User: I want to learn what makes a nanobody better against the PanD regulatory factor from Erwiniaceae. What are the two starting sequences?

Reply: Here they are, numbered sequentially along each chain as shown, not by an antibody scheme.
Target: MKLTIIRLQQFSLQDHSDLQKIWPQADTHALERQLDGQHQLYAALFNERLLAAVQVVITGNEGRLSQLMVREVTRRRGVGLYLLEDTLAQNPHITRWQVANDADDSAEAIAAFMQAAGFQFDAELQHYIHQQSK
Starting nanobody: EVQLQASGGGLVQAGGSLRLSCAASGSVDLIFAMAWYRQSPGKERELVAKSVFRRTIYADSVKGRFTISNDAAKNTVDLQMNSLKPEDTAVYYCNAEDLLDEDDIDDTGEVWGQGTQVTVSS

Backbone model:
């Protein structure tokens, strides 16, 4: 086991540095202070380094994912998919997930990633929504 | 720097089994993928099985017969080859990929082991 998905609540010095590489425009100290039971952060940890991260807002039985980013060096090796899948698995009571389209990454890559994770784009809502079983 | 040592090849009759082993040494902490490739005479090297992060990938021709497994504590990856066929005859090569941490994890590297001959007689 070399890659794990963890929920971060307090950041080490290394975490601050890695998160700054993931989100160059972020104030990581402000981000750390904002985290609570509703505002959560999940990151992909490999050999004590963060390779990817995603922010989560949980309201009741719904979750909204935003700011999903994988460090360039490890893109296309499944880190982002694993991050998303395991974040969902760590929150088994959440019945509906949305992913806001807030990146200017290639639309094809974003769509493929969301589809592999079981999301469908809802054109009326302009969000990706996890397909419910039924 | 990573070095790979492959072992376990040999001669076996069709229907038999072999287990190949690949041990990584050196700067192994940043290895994120290990794989087995093979090359028959006159053909290009092809992927047989790969372990990348927490996923495994198999060539169609070996699915159900070959199993890749790793032991993170020993930094080894093994290939269990069952129900061997003459067409599995090849030189088998171990491969590893790692993150290069010289300049803040901004690149990846790849290293190859020496080949080990597997010969399956009919």
């Amino acid at each position: 086991m070399k890659l794990t998905i963890i929920r971060l609540q307090q950041f080490s010095l290394q975490d601050h540095s890695d998160l700054q590489k993931i989100w160059p425009q972020a104030d990581t100290h402000a981000l750390e202070r904002q985290l609570d039971g509703q505002h959560q952060l999940y990151a992909a940890l490999f050999n004590e380094r963060l390779l990817a991260a995603v922010q989560v807002v949980i309201t009741g039985n719904e979750g909204r994912l935003s700011q999903l980013m994988v460090r360039e060096v490890t893109r296309r090796r499944g880190v982002g998919l694993y991050l998303l899948e395991d974040t969902l698995a760590q929150n088994p009571h959440i019945t509906r997930w949305q992913v806001a389209n807030d990146a200017d990454d290639s639309a094809e890559a974003i769509a493929a990633f969301m589809q592999a994770a079981g999301f469908q784009f809802d054109a009326e809502l302009q969000h990706y929504i996890h397909q419910q079983s039924k | 720097e990573v070095q790979l040592q492959a072992s376990g090849g040999g001669l076996v009759q069709a229907g038999g089994s072999l287990r190949l082993s690949c041990a990584a040494s050196g700067s192994v902490d940043l290895i994120f993928a290990m794989a087995w490739y093979r090359q028959s005479p006159g053909k290009e090297r092809e992927l047989v099985a790969k372990s990348v992060f927490r996923r495994t990938i198999y060539a169609d021709s070996v699915k159900g017969r070959f199993t890749i497994s790793n032991d993170a504590a020993k930094n080894t990856v093994d290939l269990q080859m069952n129900s061997l066929k003459p067409e599995d005859t090849a030189v088998y090569y171990c491969n590893a990929e790692d993150l290069l941490d010289e300049d803040d994890i901004d690149d990846t590297g790849e290293v190859w082991g020496q080949g080990t001959q597997v010969t399956v007689s009919s």

User: What does the target offer at the site?

Reply: The target has a greasy patch, with F46 and L51 on strands, V79 on a helix, and M1, L3 and V73 on loops. Around it lie many positive charges: K21, R49, R71, R76 and R77. The nanobody meets this with its three variable loops, CDR1, CDR2 and CDR3. In the starting design, F53 on CDR2 covers much of the patch, while acids on CDR3 face the positive residues. These structures and outcomes alike are computed, and no experiment has checked them.

User: Take the starting design as the baseline. Pick the right word for the L99F variant's binding: stronger or weaker?

Reply: Neither; it is predicted to be about equal, so the baseline stays. L99 sits on CDR3 and rests against the target's F46. F99 keeps that contact and adds L51 and T74, but elsewhere L30 lets go of N47 and D104 loses its salt bridge with K21. The gains and losses may simply offset each other.

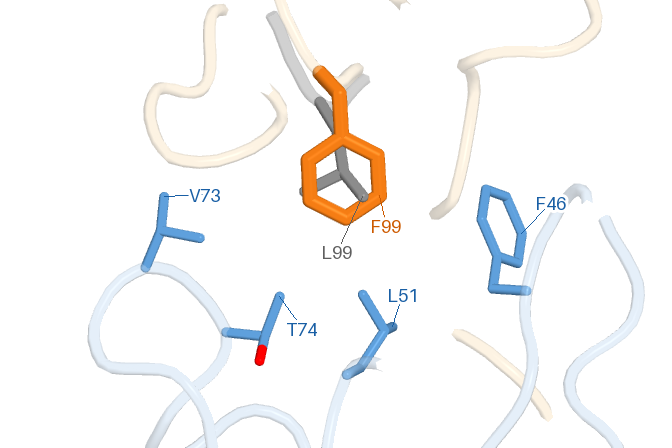
L99F beside the target's F46, L51, V73 and T74, with the old side chain in gray, the new one in orange and the target's residues in blue. Dashes in these pictures mark polar contacts in a single prediction; the discussion ignores those that don't recur across predictions.

User: Briefly: F53K and binding?

Reply: The edit impairs it badly, by prediction, and is dropped. On CDR2, F53 lies against L3, F46, L51, R77 and V79 of the target. The variant's placement is too uncertain to read K53's contacts. A likely reason is that lysine brings a positive charge to a greasy patch that also has R77 beside it.

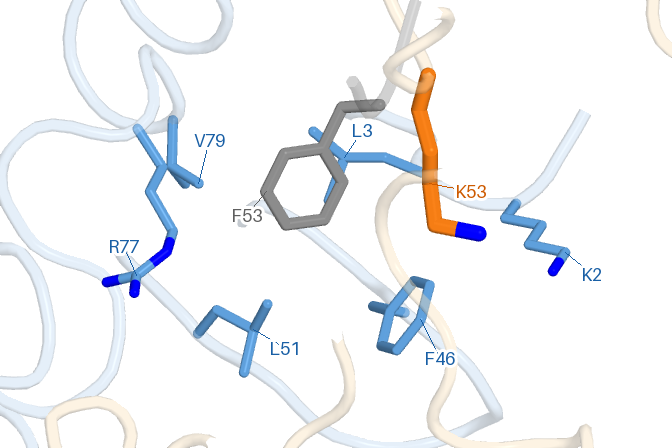
F53K laid onto the earlier design's pose, near the target's L3, F46, L51, R77 and V79.

User: Could D101Y cost the binder some of its grip on the target?

Reply: No, the predicted grip stays about as before, and so does the baseline. D101, on CDR3, forms a salt bridge with the target's R49. Y101 has no charge to offer and only grazes that arginine. The lost salt bridge was perhaps contributing little in this design.

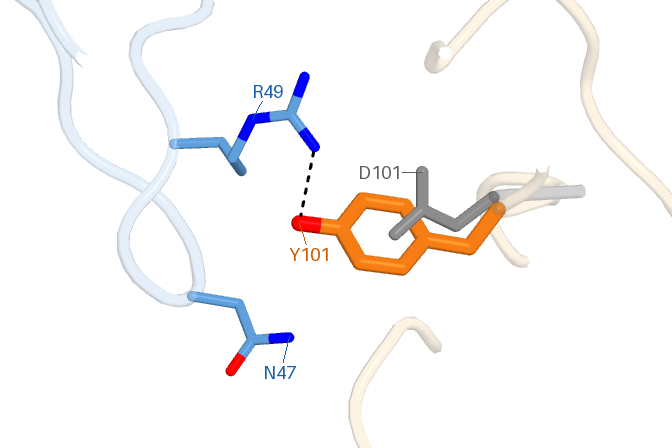
D101Y beside the target's N47 and R49.

User: Suppose V28I/T108D were present. Would this binder become a poorer binder of the target?

Reply: Yes, a much poorer one, according to the prediction, so neither edit is kept. V28 on CDR1 has no steady contact with the target, and T108 on CDR3 only brushes V73 and R77. The model finds no dependable placement for the variant. These contacts don't explain so large a loss, and the design can't say which edit causes it.

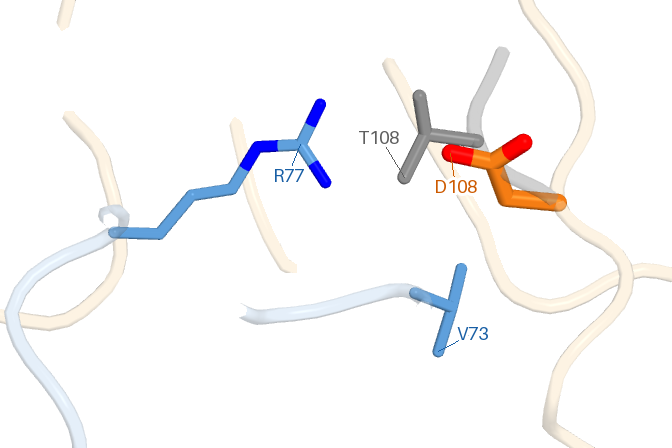
T108D, one of the two edits, beside the target's V73 and R77.

User: Pick the right word for the R55Y variant's binding: stronger or weaker?

Reply: Neither; the two are modelled as about equal, and the baseline is unchanged. R55, on CDR2, lightly touches the target's R77 and G78. Y55 settles more firmly against G78, while over on CDR3 D104 ends up near the target's D18, and like charges repel. That may cancel the small gain.

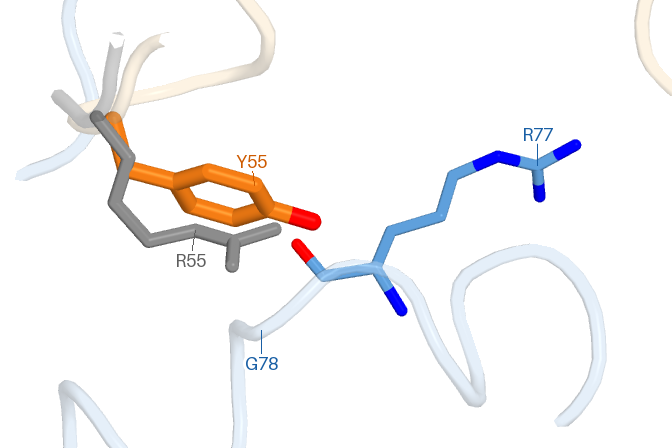
R55Y beside the target's R77 and G78.

User: Briefly: L30I/I31W and binding?

Reply: Together they impair it severely in the prediction, and the baseline holds. Both positions are on CDR1: L30 rests against the target's N47, and I31 just reaches F46. No trustworthy contacts can be read for I30 or W31. Tryptophan's bulk may be hard to fit there, but the two edits are not tested apart.

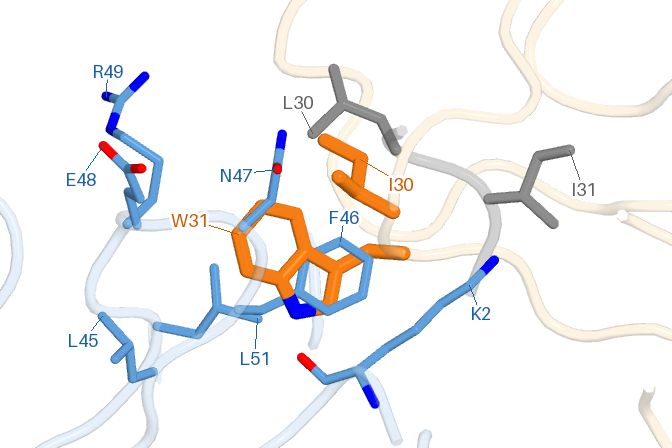
L30I/I31W laid onto the earlier design's pose, near the target's F46, N47, R49 and L51.

User: Could E97I/D106E cost the binder some of its grip on the target?

Reply: Yes, the expected grip loosens greatly, and the pair is rejected. Both residues are on CDR3. E97 forms a salt bridge with the target's R77, while D106 makes only slight contact with V73. The variant isn't placed with any confidence. I97 can't pair with a positive charge, whereas E106 keeps its acid, so E97I is the likelier culprit, though nothing here isolates it.

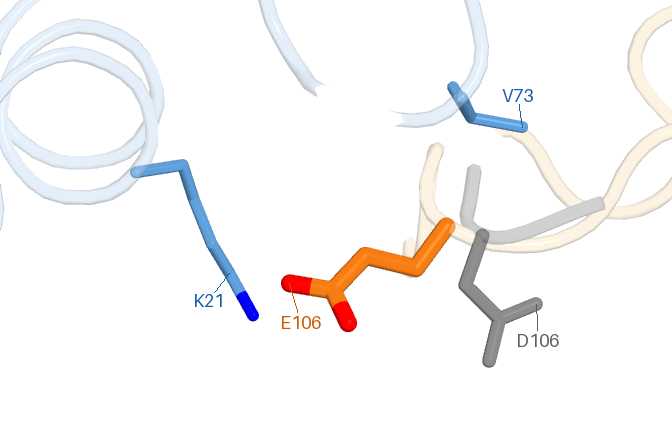
D106E, one of the two edits, beside the target's K21 and V73.

User: Suppose L99R were present. Would this binder become a poorer binder of the target?

Reply: Yes, a far poorer one, as predicted, so L99 remains in the baseline. That leucine lies against the ring of the target's F46, and the model can't settle on a position for R99. Arginine probably suffers from putting a charge where a greasy side chain sat; the uncharged F99 caused no such drop.

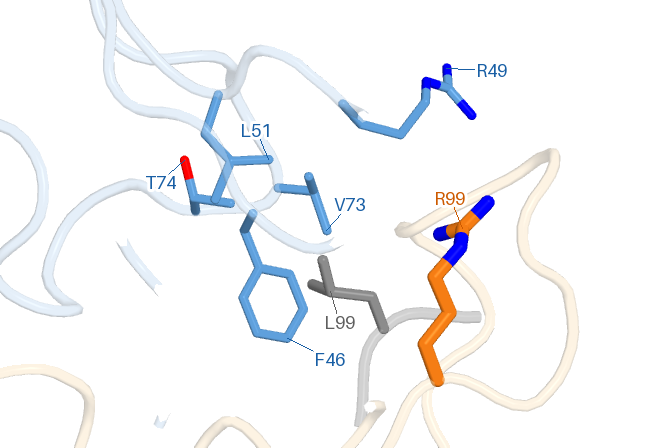
L99R beside the target's F46, R49, L51, V73 and T74.

User: Pick the right word for the D29N variant's binding: stronger or weaker?

Reply: Neither; the prediction puts them about level, and the baseline carries on. D29, on CDR1, only skims the target's F46 and N47. N29 hydrogen-bonds to N47 and rests against it, and nearby I31 reaches M1. The contacts don't explain why these additions bring no improvement.

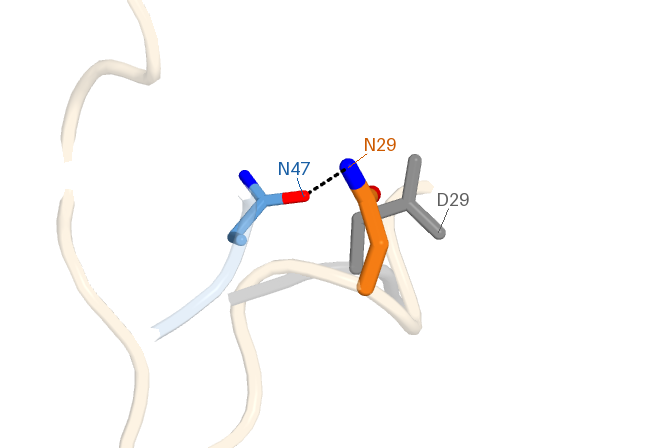
D29N beside the target's N47.

User: Briefly: F32W and binding?

Reply: It impairs it, by a plain margin in the prediction, so F32 stays. This CDR1 phenylalanine lies against the target's F46 and R77. W32 can't be placed reliably. It is still aromatic and greasy, so its larger size is the likelier problem.

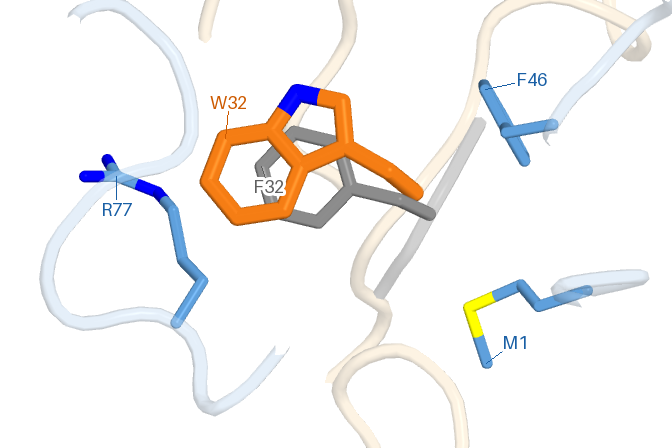
F32W beside the target's M1, F46 and R77.

User: Could V52E cost the binder some of its grip on the target?

Reply: No, the grip is predicted to tighten, and V52E becomes part of the baseline. V52, on CDR2, hardly meets the target's R77. E52 lies along that arginine and forms a salt bridge with it, a natural match of opposite charges. R55 also now hydrogen-bonds to the backbone of R76 and rests against R77. There are costs: K50 sits near R77 with the same charge, and D104 loses its salt bridge with R71.

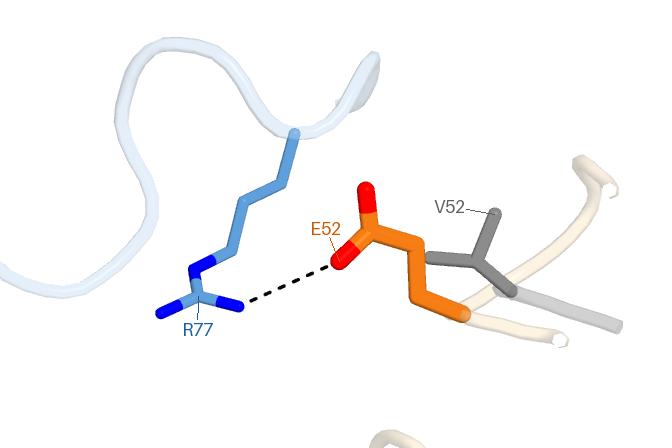
V52E beside the target's R77.

User: With V52E in the baseline, suppose D103E/D107E were present. Would this binder become a poorer binder of the target?

Reply: No, it should be about as good as before, so the baseline doesn't move. Both positions are on CDR3. Residue 103 has no steady contact before or after, and residue 107 brushes the target's V73 either way. Glutamate keeps aspartate's charge and is only slightly longer, which fits the small effect.

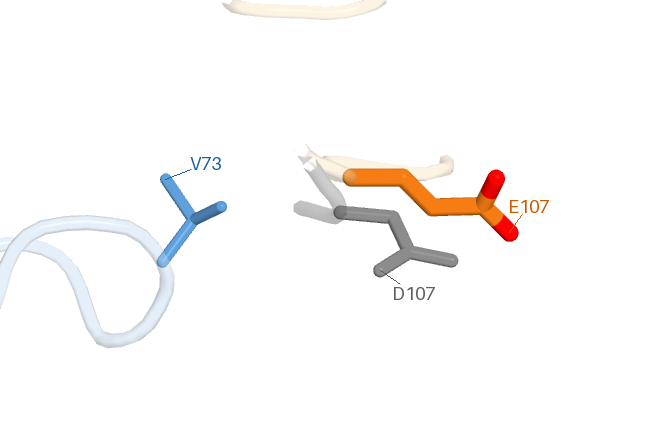
D107E, one of the two edits, beside the target's V73.

User: Pick the right word for the R55Y/D106H variant's binding: stronger or weaker?

Reply: Weaker, and by a wide margin in the prediction; the baseline stands. In this baseline, R55 hydrogen-bonds to the backbone of the target's R76 and lies against R77, while D106 forms a salt bridge with R71. The variant's contacts can't be read with confidence. Histidine lacks aspartate's negative charge, which may hurt opposite R71, but the pair leaves the blame unassigned. R55Y alone was neutral before V52E, when R55 had weaker contacts.

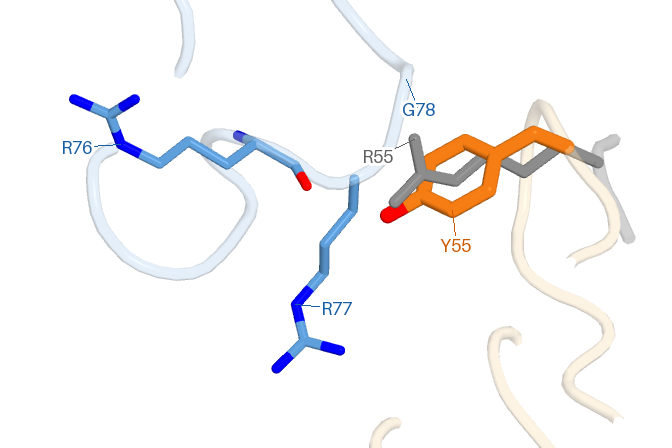
R55Y, one of the two edits, laid onto the earlier design's pose near the target's R76, R77 and G78.

User: Briefly: D107E/T108I and binding?

Reply: No real effect is predicted, and the baseline is kept. On CDR3, residue 107 still skims the target's V73, and residue 108 rests against V73 as threonine or isoleucine. R54 on CDR2 also gains contact with L3. With the local contacts preserved, a similar result is unsurprising.

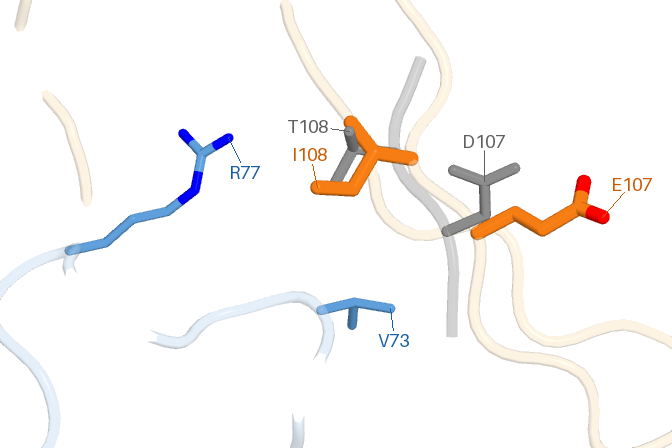
D107E/T108I beside the target's V73 and R77.

User: Could I31P/D106G cost the binder some of its grip on the target?

Reply: Yes, the modelled grip loosens drastically, and neither edit is carried forward. I31 on CDR1 lightly touches the target's M1 and F46, while D106 on CDR3 holds its salt bridge with R71. Glycine has no side chain to hold that bridge, a plausible reason for the loss. Proline could matter too, and with the placement unclear, the two can't be separated.

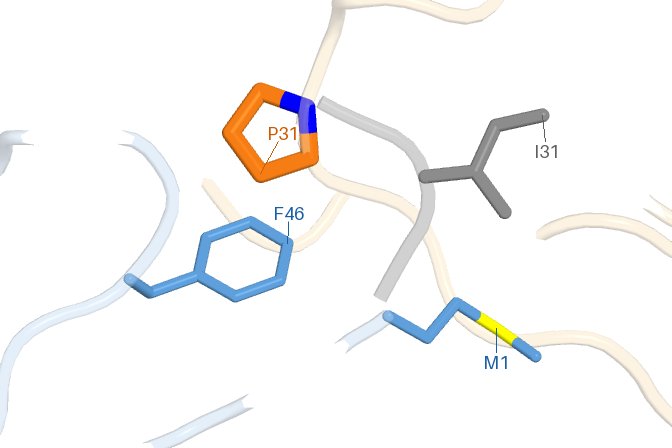
I31P, one of the two edits, laid onto the earlier design's pose near the target's M1 and F46.

User: Suppose F53K/T108N were present. Would this binder become a poorer binder of the target?

Reply: Yes, a much poorer one is predicted, and the baseline is untouched. F53 now covers the target's T74 as well as L3, F46, L51, R77 and V79, and T108 rests against V73. The model gives no firm position for either new side chain. F53K alone did similar damage earlier, so lysine's charge may be enough to explain this; the part played by T108N is unknown.

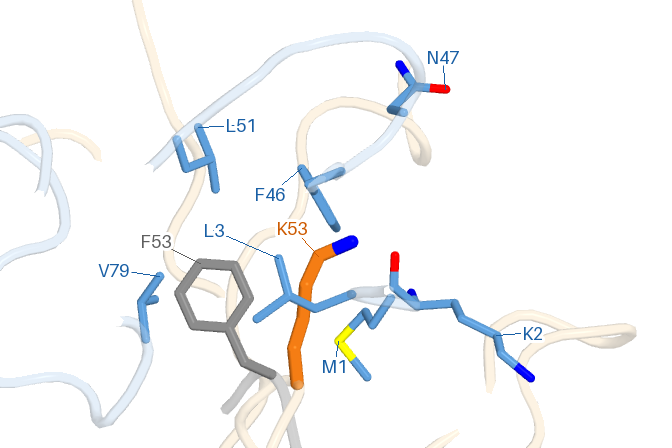
F53K, one of the two edits, laid onto the earlier design's pose near the target's L3, F46, N47, L51 and V79.

User: Pick the right word for the A33F variant's binding: stronger or weaker?

Reply: Weaker, again by a large predicted margin, so A33 stays. This small CDR1 residue just reaches the target's M1. F33 lies against R77, but the whole pose shifts: F32 leaves R77 for V73, and R55 loses its contact with R77. The added bulk probably forces the rearrangement.

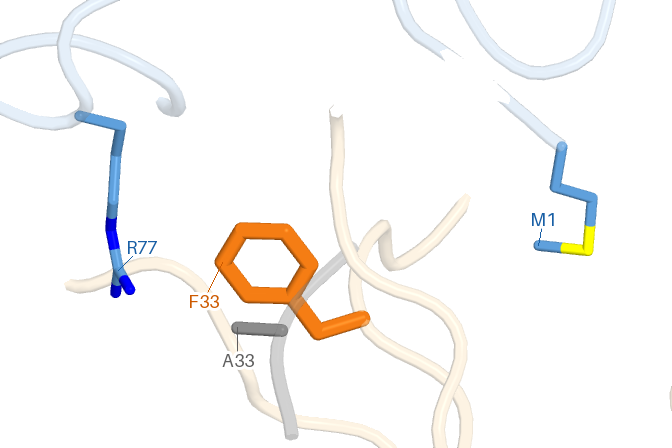
A33F beside the target's M1 and R77.

User: Briefly: F32L/D107E and binding?

Reply: The pair improves it, according to the prediction, and becomes the new baseline. F32 rests against the target's F46 and R77; L32 moves to L51. Residue 107 grazes V73 as before. I31 and D103 gain hydrogen bonds from their backbones to N47 and K21, and R54 reaches L3, which F53 gives up. The smaller leucine may fit better. D107E made little difference in two other pairs, which points towards F32L, but F32L is never tested alone.

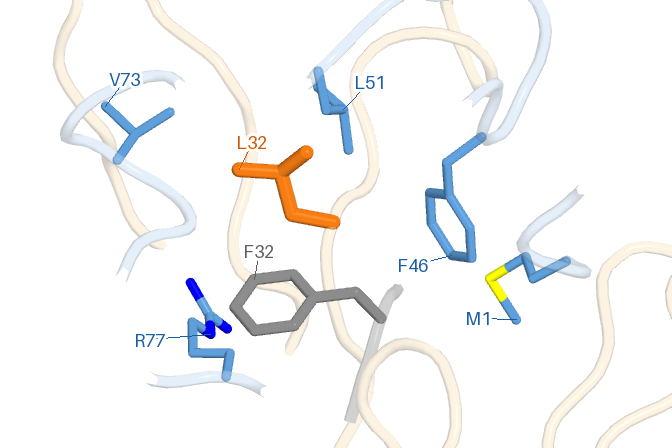
F32L, one of the two edits, beside the target's M1, F46, L51, V73 and R77.

User: Which design is best overall, and what does this target want from a binder?

Reply: The last baseline is best. It carries V52E, F32L and D107E, and is predicted to be far better than the start, with moderate confidence in its interface.
Final nanobody: EVQLQASGGGLVQAGGSLRLSCAASGSVDLILAMAWYRQSPGKERELVAKSEFRRTIYADSVKGRFTISNDAAKNTVDLQMNSLKPEDTAVYYCNAEDLLDEDDIDETGEVWGQGTQVTVSS

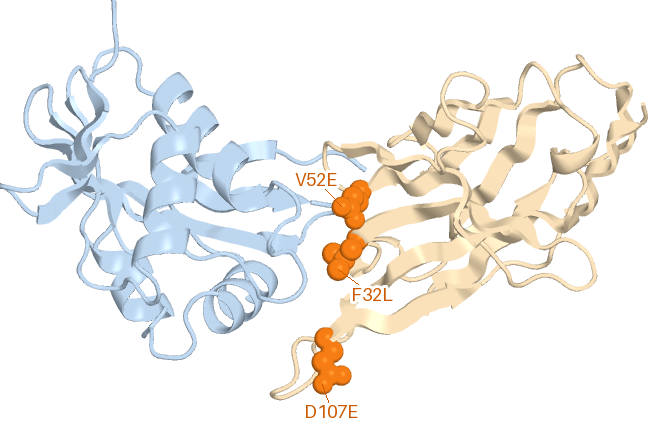
The whole final complex, with the target in pale blue, the binder in pale orange and the side chains that differ from the start as orange spheres.

The predictions favor greasy side chains on the patch and acids facing the arginines. Position 53 wants phenylalanine, not lysine. Position 99 accepts leucine or phenylalanine but not arginine. Position 32 seems to suit leucine, with the doubt that it arrived alongside D107E; tryptophan is too much there. Position 33 should stay small.

For charge, glutamate at 52 is the clearest gain, pairing with the target's R77. E97 pairs with R77 too, and D106 with R71. Keeping both acids looks wise, although they were only changed in pairs. Not every acid matters equally: D101Y and D29N were neutral in the starting design, and 107 takes aspartate or glutamate.

Some positions stay unresolved. Tyrosine at 55 was harmless alone at first, but part of a failed pair after V52E. At 108, isoleucine was tolerated, while aspartate and asparagine appeared only in failed pairs, as did tryptophan and proline at 31. Above all, avoid placing positive charge on the greasy patch or forcing bulk into CDR1. Whether any of these designs really binds remains unknown.